Client: Which surface of the target does the binder cover?

Consultant: A largely helical patch, with adjoining loops, on a helix-turn-helix domain-containing protein from Actinomadura. All structures and binding effects here come from computation, not measurement.

Client: The target sequence is: MTTQLRSPHEQVAEEVRALLARRRMSGRAAARQLGWTSDYMHRRLDGRTAFDVNDVTAIARLLDVPISALFAGLDSRDDQTRKTLIPDLDKPITQR

The starting minibinder is: SPYREVRRELRRLAERSVNRERAREFARYSYRMIRRELERRGGELSEEERREAQEILSQAERFLRNQ

In the first trial, do binder mutations Glu5 to Ile and Glu9 to Trp compromise binding?

Consultant: Yes, predicted binding worsens, so the start remains the reference, the best design so far. In its first helix, Glu5 forms a salt bridge with target Arg61 and Glu9 hydrogen-bonds to target Ser68. Losing those carboxylates may matter, but the variant cannot be placed reliably.

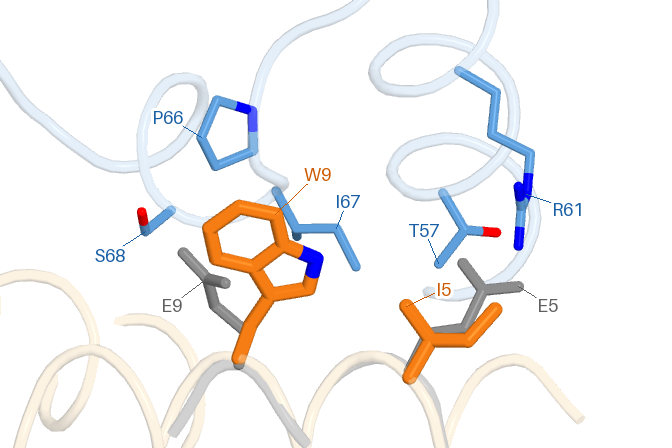
Glu5 to Ile and Glu9 to Trp overlaid on the starting pose near target Arg61 and Ser68, with old side chains gray, new ones orange and target residues blue. In every panel, a dashed line is a polar contact in that particular model; only those that persist from model to model count as bonds in the text.

Client: If I change binder Tyr29 to Asn, does binding go down?

Consultant: No, it is predicted to rise, making this the reference. In the second helix, Tyr29 rests against target Pro8 and Phe71. Asn keeps only Phe71, but the binder shifts, bringing its Arg32 against target Pro8 and its Glu37 against target Asp52. The smaller side chain may let the helix settle better.

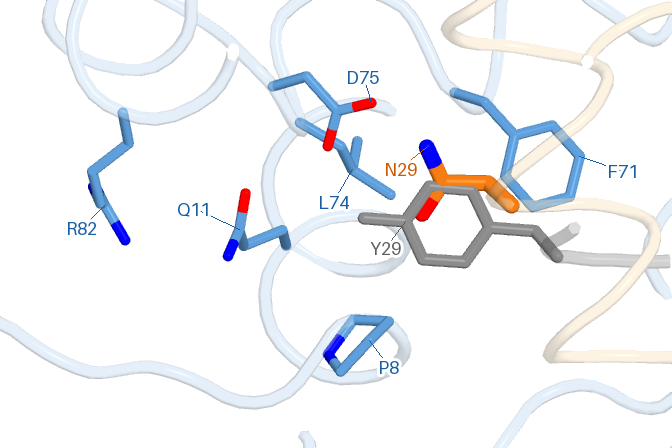
Tyr29 to Asn near target Pro8, Gln11 and Phe71.

Client: Do binder Glu5 to Arg, Arg28 to Glu, Ala53 to Leu and Gln54 to Glu reduce the hold?

Consultant: Yes, the predicted hold falls sharply. Of these, only Glu5 reaches the target, grazing its Thr57 and Ile67. Arg could repel nearby target Arg61, but with four mutations and no dependable placement, that is conjecture.

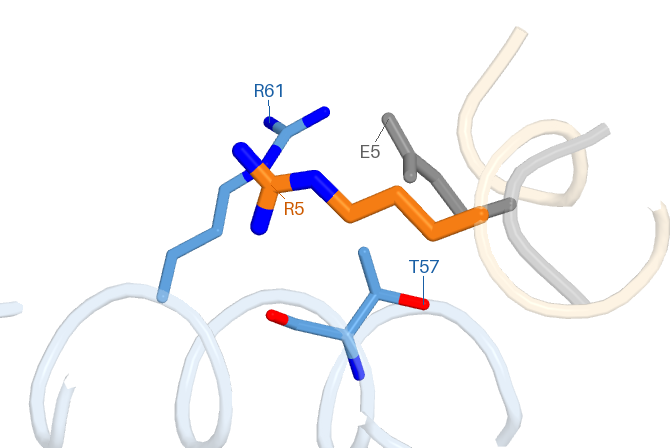
Glu5 to Arg overlaid on the reference pose near target Thr57 and Arg61.

Client: Do binder Glu9 to Tyr and Glu37 to Lys strengthen binding?

Consultant: No, predicted binding is much weaker, with no trustworthy arrangement. Glu9 hydrogen-bonds to target Ser68, and Glu37 to the backbone of target Val53. Lys might seem a better neighbor for target Asp52, but it cannot accept that backbone hydrogen bond. Either mutation could be responsible.

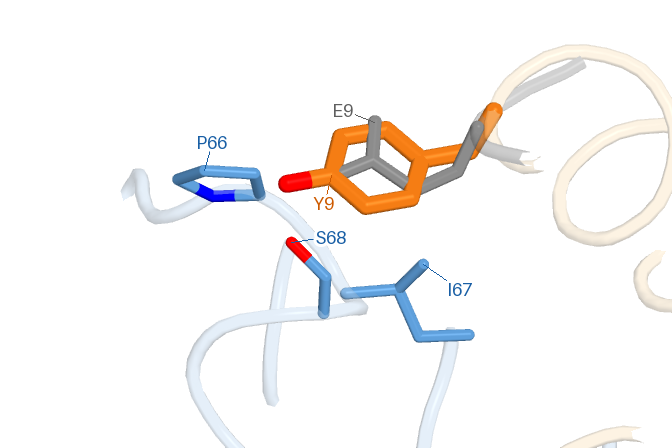
Glu9 to Tyr overlaid on the reference pose near target Ile67 and Ser68.

Client: Does binder Arg28 to His make the association less stable?

Consultant: Yes, the model makes it less stable and leaves the placement uncertain. Arg28, in the second helix, has no lasting target contact in this reference, so contacts don't explain the loss.

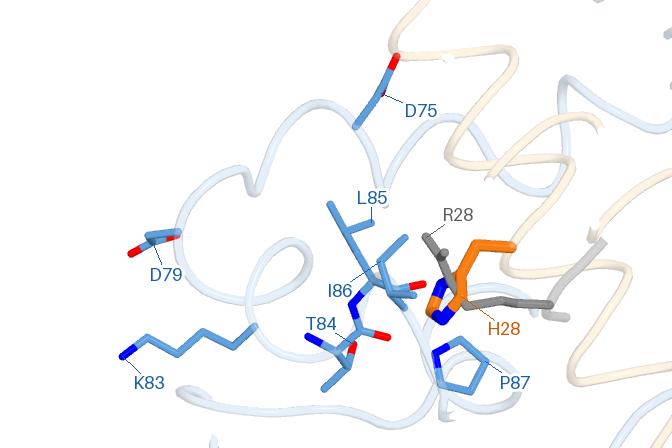
Arg28 to His near target Asp75 and Asp79.

Client: Would binder Ala14 to Val and Arg41 to Lys strengthen the grip?

Consultant: Yes, the predicted grip improves, and both carry forward. Position 14 makes no consistent contact either way, while Lys41, in a loop, preserves the salt bridge to target Asp52. The binder shifts and its Glu61 meets target Leu89, though neither mutation can be credited alone.

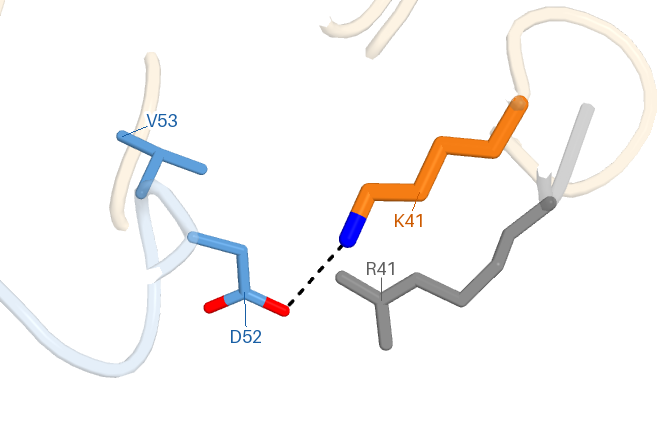
Arg41 to Lys beside target Asp52 and Val53.

Client: Do binder Glu52 to Asp and Gln59 to Ile compromise binding?

Consultant: No, predicted binding roughly matches the reference, which stays. Both lie in the third helix, with no regular target contact before or after. Binder Val6 picks up target Ile67, without evident benefit.

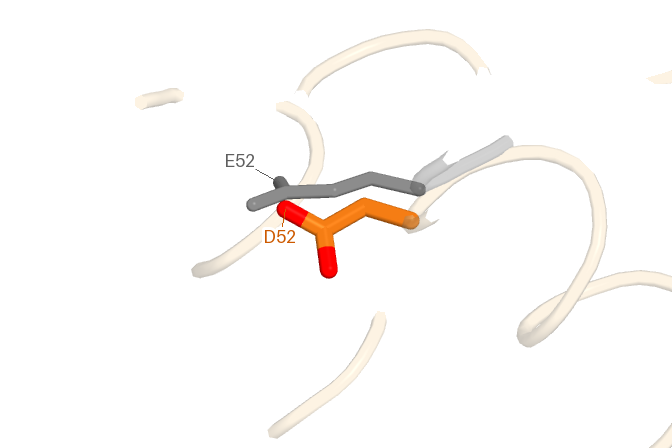
Glu52 to Asp, with no target residue close enough to draw.

Client: If I introduce binder Met33 to Val, does binding go down?

Consultant: Yes, it is predicted to drop steeply. Met33 reaches from the second helix to target Val53, Val56 and Phe71, whereas Val only brushes Val53. As the binder shifts, its Val6 and Glu9 gain target Ile67, but its Glu25 loses a hydrogen bond to target Gly73 and its Arg28 a salt bridge to target Asp75. In this setting, Val seems to leave the hydrophobic patch poorly covered.

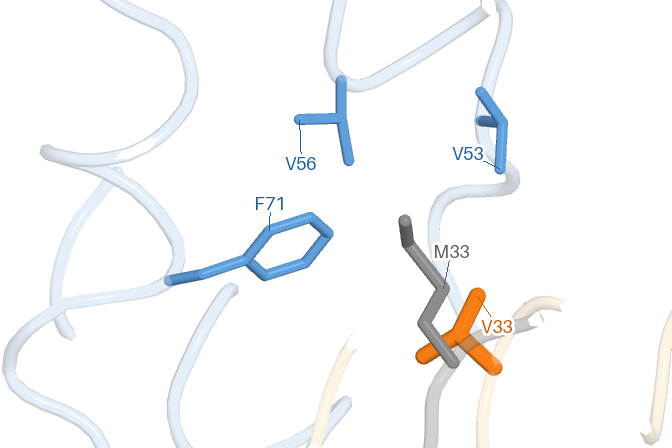
Met33 to Val beside target Val53, Val56 and Phe71.

Client: Do binder Pro2 to Ala, Glu25 to Thr, Glu37 to Asp and Gln54 to Tyr reduce the hold?

Consultant: No, the modelled hold becomes firmer, and all four join the reference. Ala2 keeps proline's contacts with target Val53, Asn54 and Thr57. Asp37 retains the hydrogen bond to target Val53, and Tyr54 just reaches target Arg96. Thr25 leans on target Leu74, giving up backbone hydrogen bonds but removing a negative charge near target Asp75. That relief may help, although it isn't isolated, and binder Arg28 loses its bridge to the same aspartate.

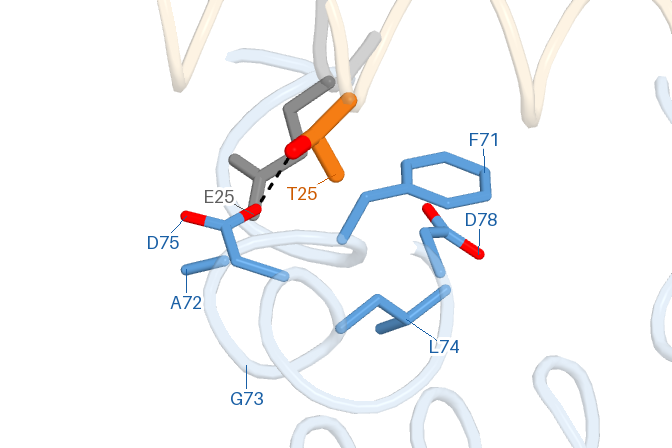
Glu25 to Thr near target Ala72, Leu74 and Asp75.

Client: Do binder Tyr31 to Phe and Met33 to Tyr strengthen binding?

Consultant: No, computed binding is far weaker. Phe31 loses tyrosine's contact with target Leu89. The binder sits differently, with Tyr33 abandoning target Asp52, Val53 and Val56 for Pro8, His9, Val12 and a hydrogen bond to the Phe51 backbone, while keeping Phe71. The ring may be too bulky for the original site.

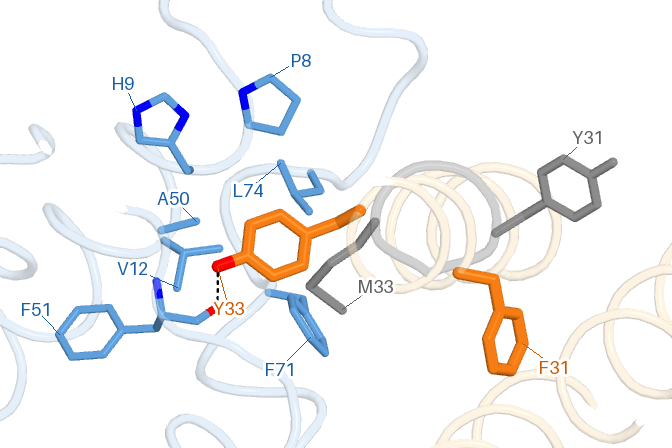
Met33 to Tyr and Tyr31 to Phe, with the old binder overlaid on the new pose, near target Pro8, Phe51 and Phe71.

Client: Do binder Leu13 to Gln, Arg24 to His, Tyr31 to Leu and Lys41 to Glu destabilize the association?

Consultant: Yes, predicted stability falls greatly, and no clear arrangement emerges. In the reference, Leu13 skims target Ser68, Arg24 has no regular partner, Tyr31 touches target Leu89 and Lys41 pairs with target Asp52. Turning that last attraction into repulsion is a plausible cause, though not a demonstrated one.

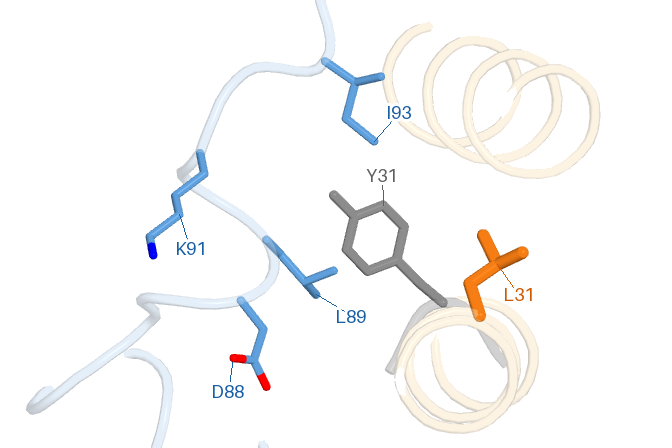
Tyr31 to Leu overlaid on the reference pose near target Leu89 and Ile93.

Client: Would binder Glu5 to Tyr and Glu61 to Gln strengthen the grip?

Consultant: No, the predicted grip weakens. Tyr5 lies against target Thr57 and Ile67 but forfeits the salt bridge to target Arg61. Gln61 trades faint contacts with target Lys91 and Ile93 for a hydrogen bond to the backbone of Leu89. The lost charge pair may outweigh the new contacts.

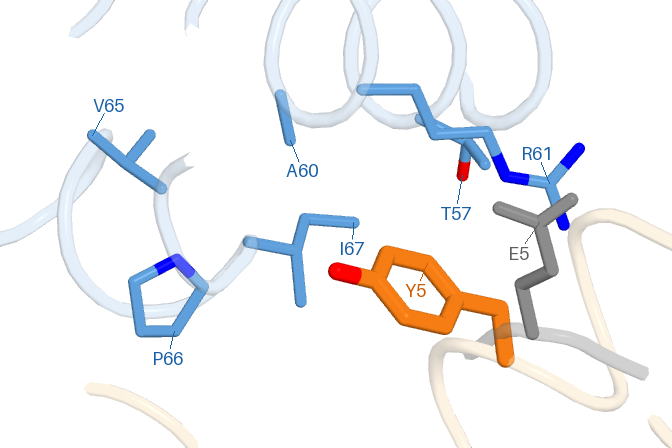
Glu5 to Tyr near target Thr57, Arg61 and Ile67.

Client: Do binder Arg32 to Trp and Met33 to Val compromise binding?

Consultant: No, they improve predicted binding and become the reference. Trp32 takes over the contact with target Pro8, offering a broad ring to a nonpolar surface. Val33 loses target Val56 but keeps Asp52, Val53 and Phe71. The binder shifts, its Val6 and Glu9 meeting target Ile67 and its Arg22 hydrogen-bonding to target Ser68, while contacts with target Leu89 and Ile93 disappear. Val33 fared badly earlier, so its effect apparently depends on context, whether Trp32 or the mutations adopted in between.

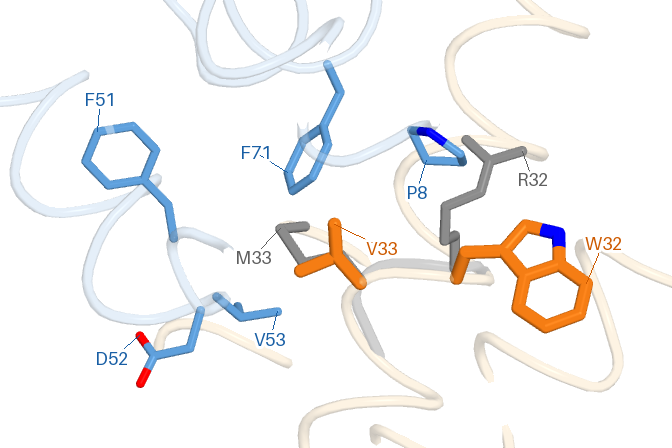
Arg32 to Trp and Met33 to Val, with the old binder overlaid on the new pose, near target Pro8, Val53 and Phe71.

Client: If I introduce binder Asn29 to Thr and Asp37 to Ile, does binding go down?

Consultant: Yes, predicted binding plunges, and the placement becomes unreliable. Asn29 now hydrogen-bonds to target Gln11 and the Phe71 backbone, and Asp37 to the target's Val53 backbone. Thr may be too short for the first role, and Ile has no polar group for the second.

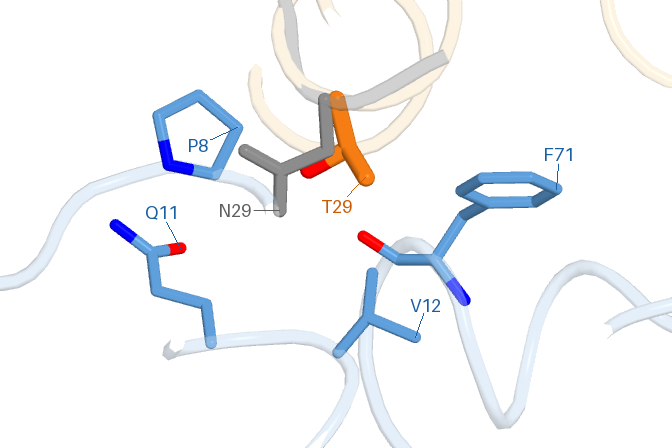
Asn29 to Thr overlaid on the reference pose near target Gln11 and Phe71.

Client: Do binder Val18 to Pro and Phe26 to Ile reduce the hold?

Consultant: Yes, the modelled hold is greatly reduced. Phe26 spans target Ile67, Ser68, Phe71 and Ala72, and the smaller Ile misses Ile67. The binder shifts, losing hydrogen bonds from its Arg22 to target Ser68 and Gly73, and from its Arg36 to target Thr49. Position 18 has no persistent contact either way, but proline could reshape that loop.

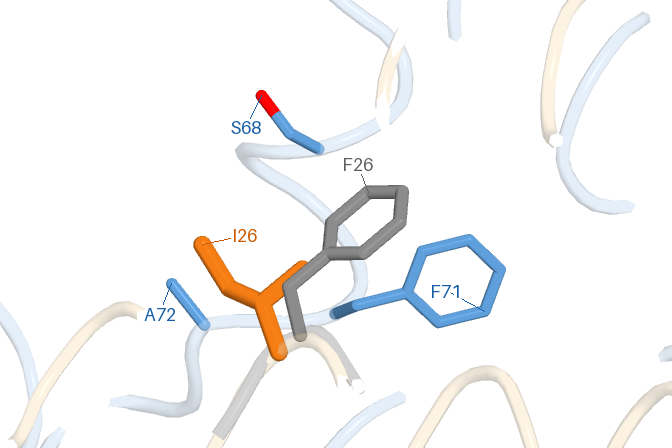
Phe26 to Ile, with the old binder overlaid on the new pose, near target Ser68, Phe71 and Ala72.

Client: Do binder Glu5 to Arg, Asn19 to Gly, Arg22 to Lys and Asn29 to Arg strengthen binding?

Consultant: No, predicted binding is much weaker. Arg5 sets a like charge beside target Arg61. Lys22 only grazes target Ser68, losing arginine's hydrogen bonds and its salt bridge to target Asp75. Arg29 keeps both of asparagine's hydrogen bonds, and position 19 stays out of contact, so positions 5 and 22 are the likelier causes.

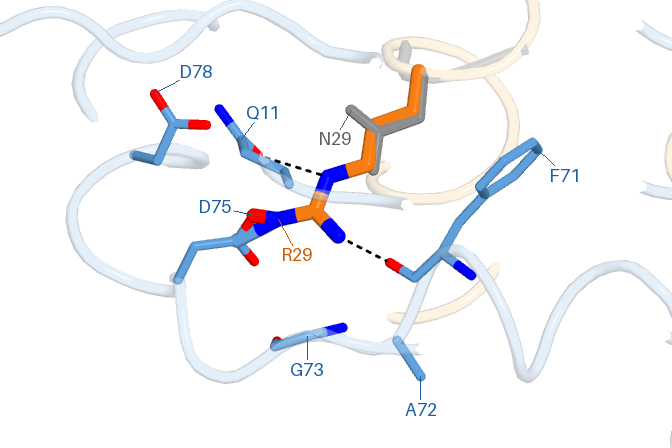
Asn29 to Arg, with the old binder overlaid on the new pose, near target Gln11 and Phe71.

Client: Which design is best overall?

Consultant: The reference that gains Trp32 and Val33, with a confidently modelled interface and far better predicted binding than the start.

Its sequence is: SAYREVRRELRRLVERSVNRERARTFARNSYWVIRRDLERKGGELSEEERREAYEILSQAERFLRNQ

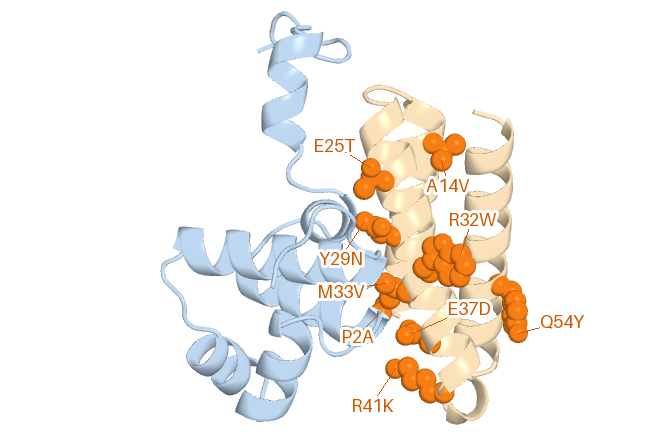
The final complex, with the target pale blue, the binder pale orange and side chains that differ from the start as orange spheres.

Client: So what does this target want from a binder?

Consultant: The predictions favor nonpolar cover from the second helix: binder Phe26 across target Ile67 and Phe71, Trp32 on target Pro8, and Val33, in this context, against target Val53 and Phe71. Binder Asn29 adds a compact polar link to target Gln11.

Around that core, they favor binder Glu5 for target Arg61, Glu9 for target Ser68, Arg22 for target Ser68 and Asp75, an acid at 37 for the target's Val53 backbone, and Lys or Arg at 41 for target Asp52.

They argue against charge reversal at binder positions 5, 37 and 41, aromatic rings at 9 and 33, and shrinking Phe26. Most of those lessons come from combined mutations, so each remains an inference.